# Mutating a minibinder against 4a-hydroxytetrahydrobiopterin dehydratase

The target is 4a-hydroxytetrahydrobiopterin dehydratase from Eucarida, possibly one domain of the full protein: MFPTTHVTLRSLSVASKCVVLLPRGGRLSHPGVGVYSHRTLATKRIKAVKLNEEERKSKLKPLLQEAKWSMVDGRDAIKKTFTFTDFNQAWGWMNQVALAGEKIDHHPEWFNVYNRVEVTWSTHDCSGLSLKDIKMATFCDKTHKTS

The starting design is a 94-residue minibinder: GLKSLKVEASMEEFMKVMTKFVEEGIPFIMMEDEDDPDIVYGELDLVKEGAIILFEGMKDGDKYTFTFQAEKENDNDIAEKFFEKLKEALKEVR

In silico complex, binder last:
Amino acid sequence: MFPTTHVTLRSLSVASKCVVLLPRGGRLSHPGVGVYSHRTLATKRIKAVKLNEEERKSKLKPLLQEAKWSMVDGRDAIKKTFTFTDFNQAWGWMNQVALAGEKIDHHPEWFNVYNRVEVTWSTHDCSGLSLKDIKMATFCDKTHKTS
Amino acid sequence: GLKSLKVEASMEEFMKVMTKFVEEGIPFIMMEDEDDPDIVYGELDLVKEGAIILFEGMKDGDKYTFTFQAEKENDNDIAEKFFEKLKEALKEVR
């Protein structure tokens, strides 16, 4: 649970950048930090949205055709099996994926036996594939190539 | 469910449109994701209509895919009218 944007402004966090543009006259905001910390300094994120047809052609299809992901039968989900030298490498990789997923609040369905990890991506909020699935699948491929 | 719009735009195009909306009386805030510099998120405050439009942008090469979404289902009609303005504004800056 991250602190509110109000706390971020007070800490002058270097991990985040914020752009605020207000209408001329400033009538919607007061000098007080409270207005920005409560509402305008967005603490809400969008709910995931299903991939549209263009995204499926441009972003999903390459994963299926070039990166060896496959569709799950009867679900709008993709899966792939990753193989590693040993358990330590599989476990280390799983931790990298888990931490990256936690940063965007998006977690895999997966199964591990020794050096093999079966990973499935889908987005519960939209009952199917979203851009978060594309991002995480790409991350999986990128991080696996070094293990 | 919540109405949404996806558009592709460069950050330059996006900021031109957001600046135009700010000049029309719509406050804008955007934050970079703390952990992933390719992700931005924020909101537009449609003060006159009493609605918040949330957004998230994911960088893909030289452009972003921006997803805008009504904060609440009760705001869906307001959001859809705004989405038409947004699409038109994006065409004008290209």

## The site

The binder's second strand pairs with the target backbone from Lys17 to Leu21. Its sheet also meets the target loop from Ala42 to Lys50, along with helical residues including Glu55, Lys59, Leu131 and Lys135. The site mixes positive charges with aliphatic side chains.

All complexes here are computer models, and every binding outcome is a prediction drawn from them. Each trial mutates the reference, the best design so far, and is compared with it. Mutations always refer to the binder.

## Trial 1: Glu71Asn

Glu71, in a loop, packs against target Lys44 and forms a salt bridge with it. The mutation is predicted to be neutral, so the reference stays. Asparagine hydrogen-bonds to the same lysine, suggesting that an uncharged polar partner suffices.

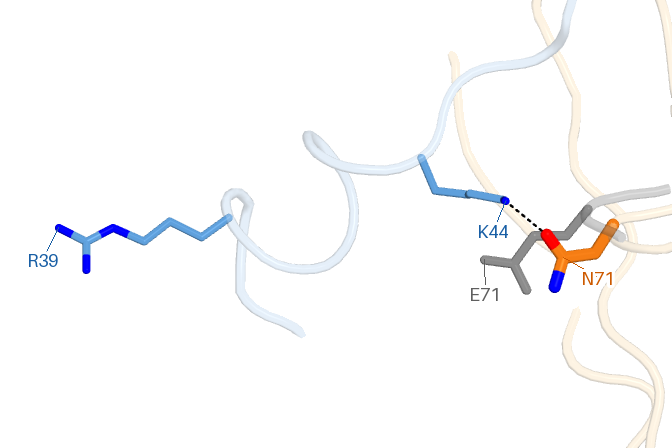
Glu71Asn beside target Arg39 and Lys44, with the old side chain gray, the new one orange and target residues blue. These views use one predicted model apiece and draw its polar contacts as dashes; the text counts only contacts that most of the models share.

## Trial 2: Glu43Asn

Glu43, on strand 3, rests against target Ala42. Asparagine is predicted to be tolerated, and the reference is unchanged. The shorter side chain only grazes target Leu41, so the original contact probably contributes little.

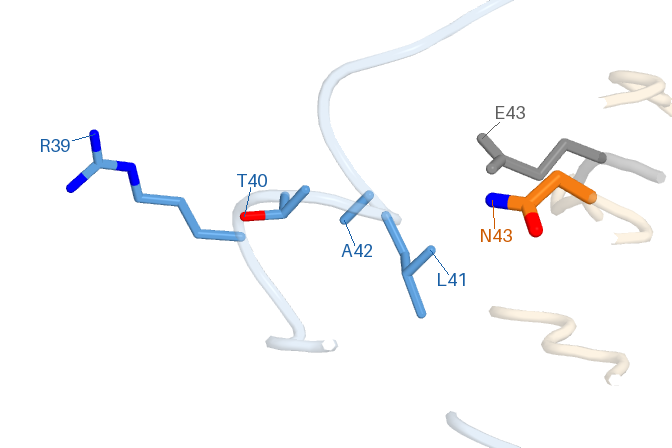
Glu43Asn with target Arg39, Thr40, Leu41 and Ala42.

## Trial 3: Gln69His

Gln69, on strand 5, packs against target Ile46 and Lys47 and hydrogen-bonds to the Lys47 backbone. Histidine is predicted to be severely damaging and is dropped. The model yields no reliable binding arrangement. A rigid ring may be unable to reproduce glutamine's reach and hydrogen-bond geometry.

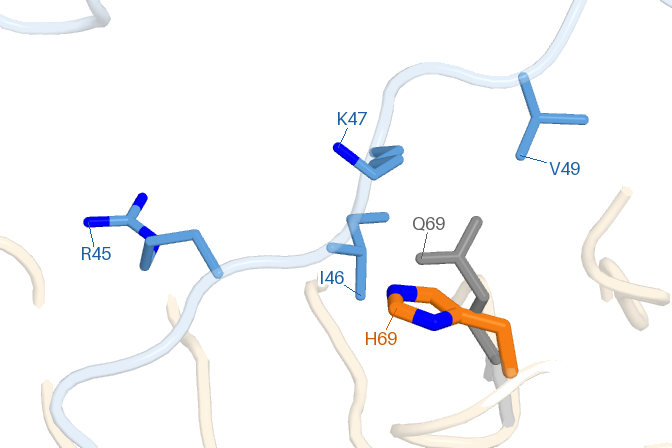
Gln69His, laid onto the reference pose, with target Arg45, Ile46, Lys47 and Val49.

## Trial 4: Phe28Leu

Phe28, on strand 2, packs against target Leu21, and their backbones hydrogen-bond. The predicted effect is neutral, leaving the reference in place. Leucine preserves both interactions while a few contacts shift elsewhere, so an aromatic ring seems unnecessary.

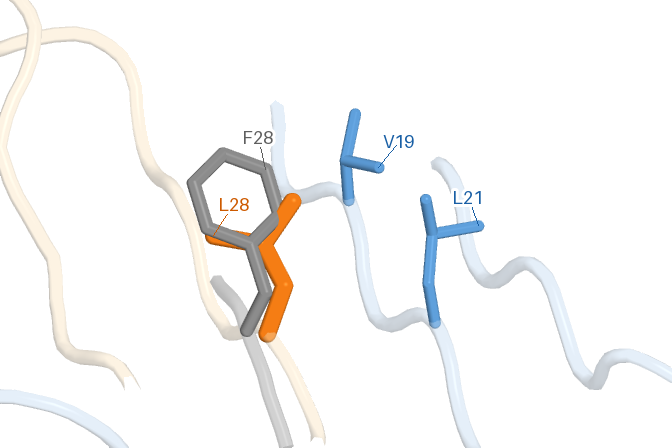
Phe28Leu with target Val19 and Leu21.

## Trial 5: Lys6Pro, Glu32Gln and Glu34Asp

Lys6, on strand 1, touches target Val49, hydrogen-bonds to the target Lys50 backbone and forms a salt bridge with target Glu55. Glu32, on strand 2, pairs backbones with target Lys17 and packs against it. Loop residue Glu34 just brushes target Ala15.

The combination is predicted to impair binding and is discarded. Gln32 keeps its contacts and Asp34 remains peripheral, but Pro6 retains only packing against target Glu55. The binder shifts, losing contacts with target Lys59 and Leu131. Removing the lysine is a plausible cause, although this trial cannot isolate it.

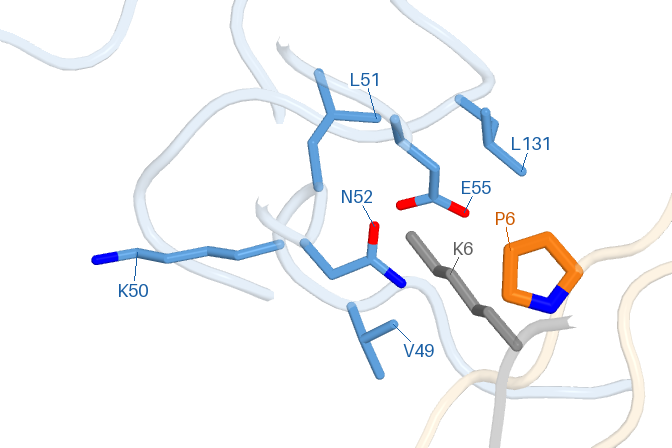
Lys6Pro with target Val49, Lys50, Asn52 and Glu55.

## Trial 6: Phe55Tyr

Phe55, on strand 4, makes glancing contact with target Ile46. Tyrosine is predicted to be tolerated but is not adopted. Its contact is equally faint, and despite small packing changes elsewhere, the hydroxyl finds no evident target partner.

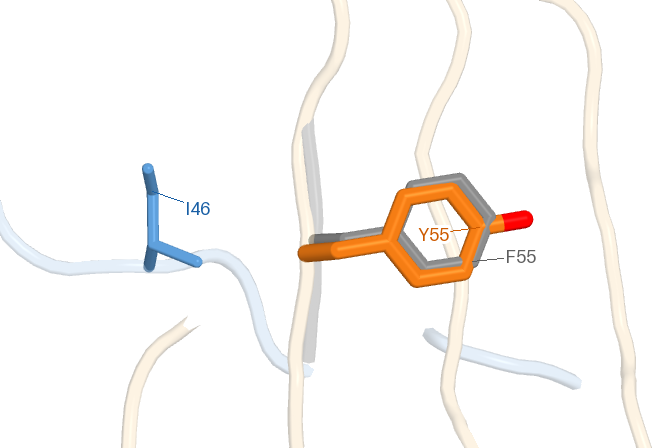
Phe55Tyr near target Ile46.

## Trial 7: Asp33Leu, Glu56Gln and Glu71Ala

Loop residue Asp33 and strand 4 residue Glu56 form salt bridges with target Arg45, and Glu56 also touches target Ile46. Glu71 pairs with target Lys44.

Together, the mutations are predicted to be strongly deleterious, and the reference stands. No dependable pose emerges. Stripping acids from beside a basic loop is the likely problem. Since Glu71Asn alone is tolerated, suspicion falls on the partners of target Arg45, though Ala71 could also contribute.

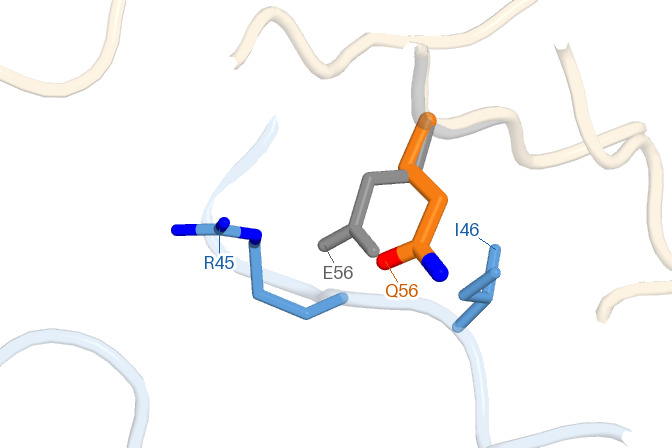
Glu56Gln, laid onto the reference pose, with target Arg45 and Ile46.

## Trial 8: Glu32Trp

Glu32 lies against target Lys17, joined to it by a backbone hydrogen bond. Tryptophan is predicted to be neutral and is not retained. It preserves these interactions and spreads onto target Cys18 and Val19. The backbone pairing may matter more here than the area the side chain covers.

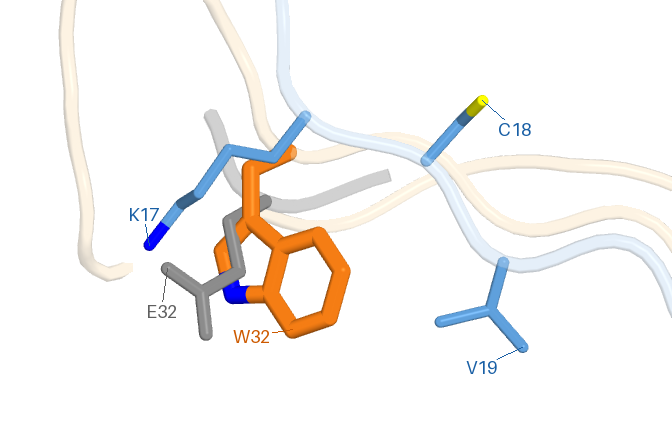
Glu32Trp with target Lys17, Cys18 and Val19.

## Trial 9: Thr65Asp

Thr65, on strand 5, packs against target Leu131. Aspartate is predicted to improve binding, and this variant becomes the reference. Asp65 keeps that packing and adds a salt bridge with target Lys59, while binder Asp36 and Ile39 gain contact with target Ile104. The charge pair is the likelier explanation, because the same Ile104 contacts also appear in the neutral Glu32Trp variant.

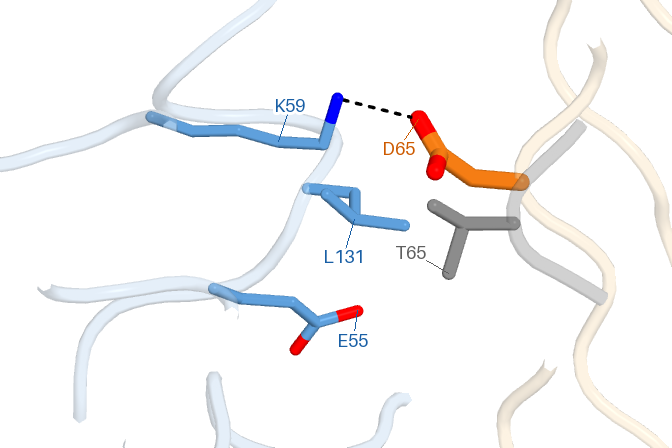
Thr65Asp with target Glu55, Lys59 and Leu131.

## Trial 10: Thr67Leu

In the new reference, Thr67 on strand 5 touches target Ile46. Leucine is predicted to impair binding greatly and is set aside. It reaches both Ile46 and Val49 of the target, but the surroundings rearrange. Binder Asp33 loses its salt bridge with target Arg45, binder Glu71 gains one, and packing against target Ile104 disappears. The larger side chain may disturb how the target loop sits on the sheet.

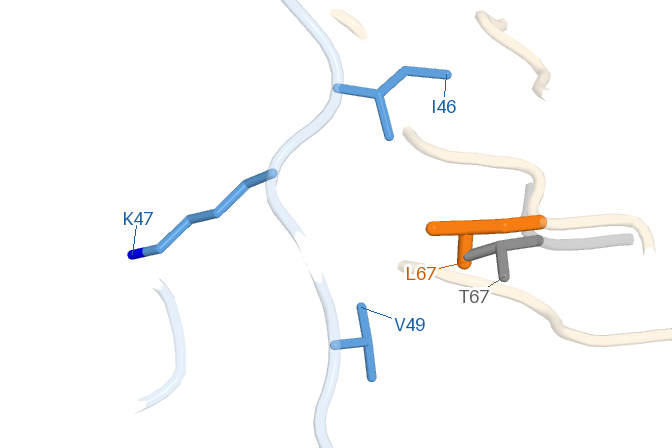
Thr67Leu with target Ile46, Lys47 and Val49.

## Trial 11: Glu32Gln, Ile52Thr and Thr67Val

Glu32 contacts target Lys17, Ile52 on strand 4 touches target His30, and Thr67 touches target Ile46. This set is predicted to be deleterious, so the reference holds. Gln32 and Val67 keep their contacts, whereas Thr52 has no consistent partner. That lost packing or the removal of the Thr67 hydroxyl could matter, but the mutations cannot be separated.

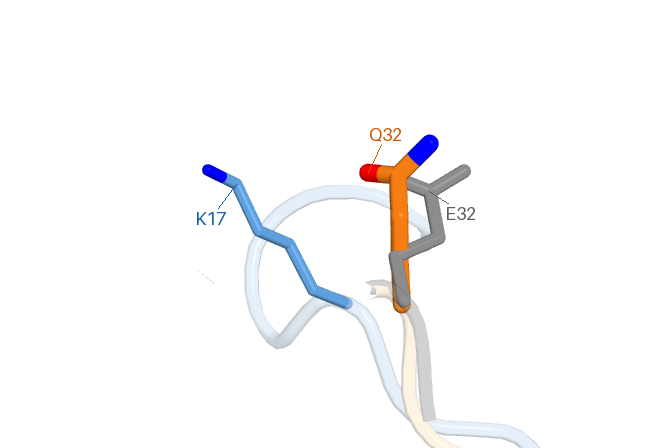
Glu32Gln beside target Lys17.

## Trial 12: Glu8Arg, Met31Lys and Asp35Asn

Glu8, on strand 1, has no lasting target contact. Met31, on strand 2, packs against target Cys18 and Leu41, and loop residue Asp35 against target Lys103.

The combination is predicted to be advantageous, and all three mutations enter the reference. Lys31 keeps only the Cys18 contact, Asn35 still meets Lys103, and Arg8 sits near the similarly charged target Lys59. These contacts do not explain the gain, and no single mutation can be credited.

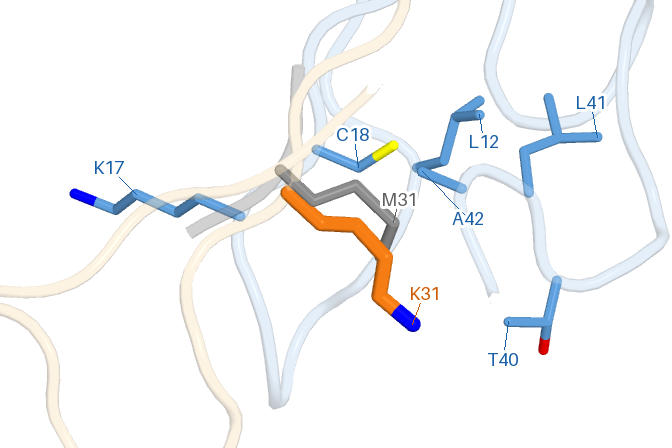
Met31Lys with target Lys17, Cys18, Leu41 and Ala42.

## Trial 13: Tyr41Phe

Tyr41, on strand 3, lies against target Arg45. Phenylalanine is predicted to be tolerated, without displacing the reference. The ring still packs against the arginine, suggesting that the hydroxyl is dispensable.

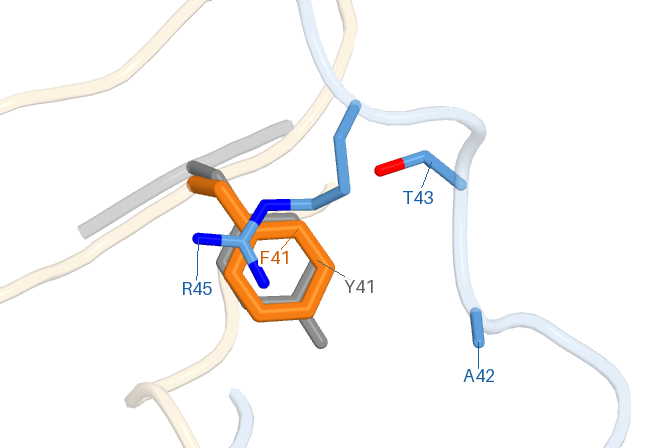
Tyr41Phe with target Ala42, Thr43 and Arg45.

## Trial 14: Asn35Asp, Ile39Glu and Glu56Asp

Asn35 touches target Lys103. Ile39, on strand 3, skims target Arg45, Ile104 and Lys135, while Glu56 forms a salt bridge with Arg45 and packs against target Ile46.

These mutations are predicted to be highly damaging and are not kept. Yet Asp35 and Asp56 preserve the earlier contacts, and Glu39 adds a salt bridge with target Arg45. Acids crowded around one arginine may repel each other or be costly to shield from water, though the cause remains unresolved.

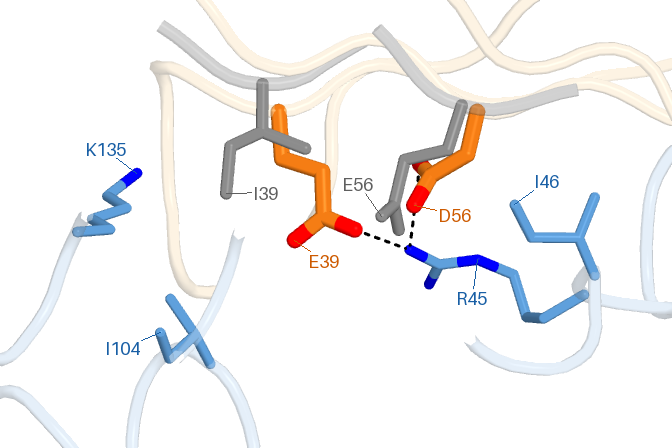
Glu56Asp and Ile39Glu with target Arg45, Ile46, Ile104 and Lys135.

## Trial 15: Val7Ile

Val7, on strand 1, makes no persistent contact with the target. The mutation is predicted to be neutral, and the reference remains. Isoleucine also stays clear of the target, consistent with a conservative change outside the interface.

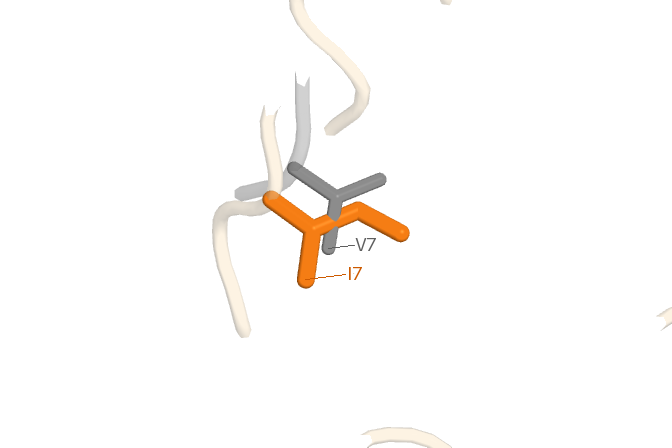
Val7Ile, with no target residue close enough to be drawn.

## Trial 16: Thr19Ile, Tyr41Phe and Ile52Val

Thr19, in helix 1, grazes target Leu21, and Tyr41 packs against target Arg45. Ile52 has no regular partner in this reference. The set is predicted to be tolerated but is not carried forward. Contacts at all three positions are essentially unchanged, and binder Glu43 gains packing against target Ala42, apparently to little effect.

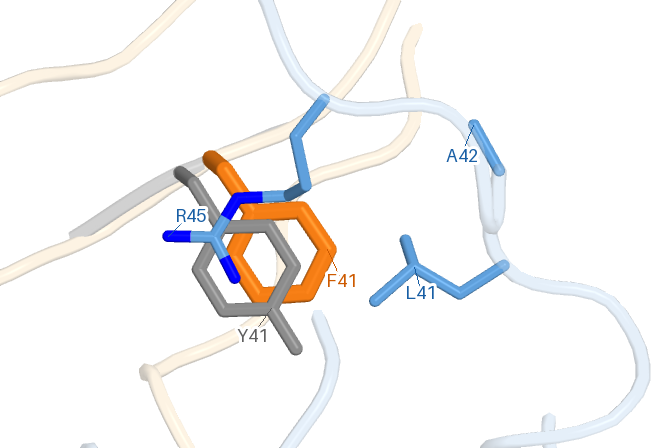
Tyr41Phe with target Leu41, Ala42 and Arg45.

## Trial 17: Gln69Glu

Gln69 packs against target Ile46 and Lys47 and hydrogen-bonds to the Lys47 backbone. Glutamate is predicted to impair binding severely, so glutamine stays. Only the Ile46 contact survives. Glutamate has nearly the same shape but lacks the amide's hydrogen-bond donor. Together with the histidine result, this suggests a need for a precisely placed donor.

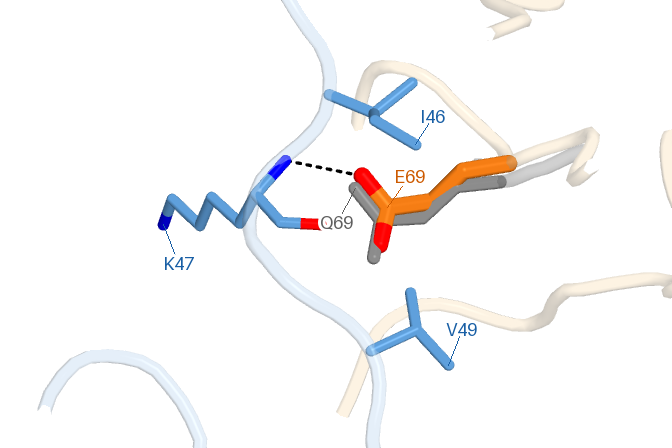
Gln69Glu with target Ile46, Lys47 and Val49.

## The final design

The best design overall comes from trial 12 and carries Glu8Arg, Met31Lys, Asp35Asn and Thr65Asp. It is predicted to bind far better than the starting design, with a confidently modeled interface.

Its sequence is: GLKSLKVRASMEEFMKVMTKFVEEGIPFIMKEDENDPDIVYGELDLVKEGAIILFEGMKDGDKYDFTFQAEKENDNDIAEKFFEKLKEALKEVR

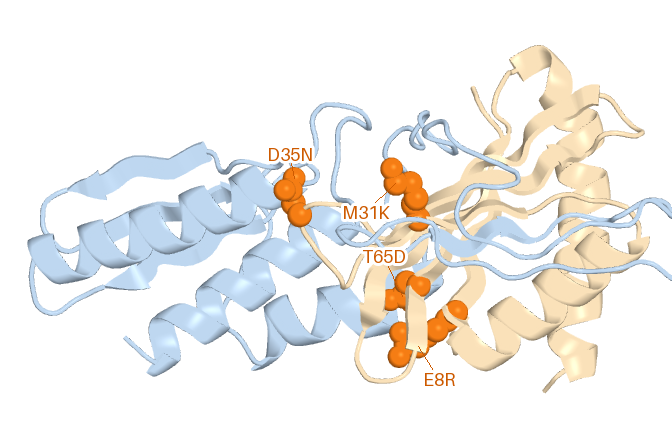
The final complex, with the target pale blue, the binder pale orange and side chains that differ from the start as orange spheres.

## What this target wants from a binder

The predictions favor a close fit to the target loop around Ile46 and Lys47. Binder position 69 does best with glutamine, which bonds to the loop's backbone, and position 67 with a small threonine. Histidine or glutamate at 69 and leucine at 67 are best avoided.

They also favor well-placed charges. Aspartate at binder position 65 joins binder Asp60 in engaging target Lys59. Combined mutations suggest keeping binder Asp33 and Glu56 for target Arg45, and binder Lys6 for target Glu55. More acid is not automatically helpful, as the variant containing Glu39 shows.

Binder strand 2 should keep its backbone pairing with target Lys17, Val19 and Leu21. The models allow some freedom in side chains: phenylalanine or leucine at binder position 28, glutamate or tryptophan at 32, tyrosine or phenylalanine at 41, and glutamate or asparagine at 71. Extra contacts appear useful only when they leave the existing fit intact.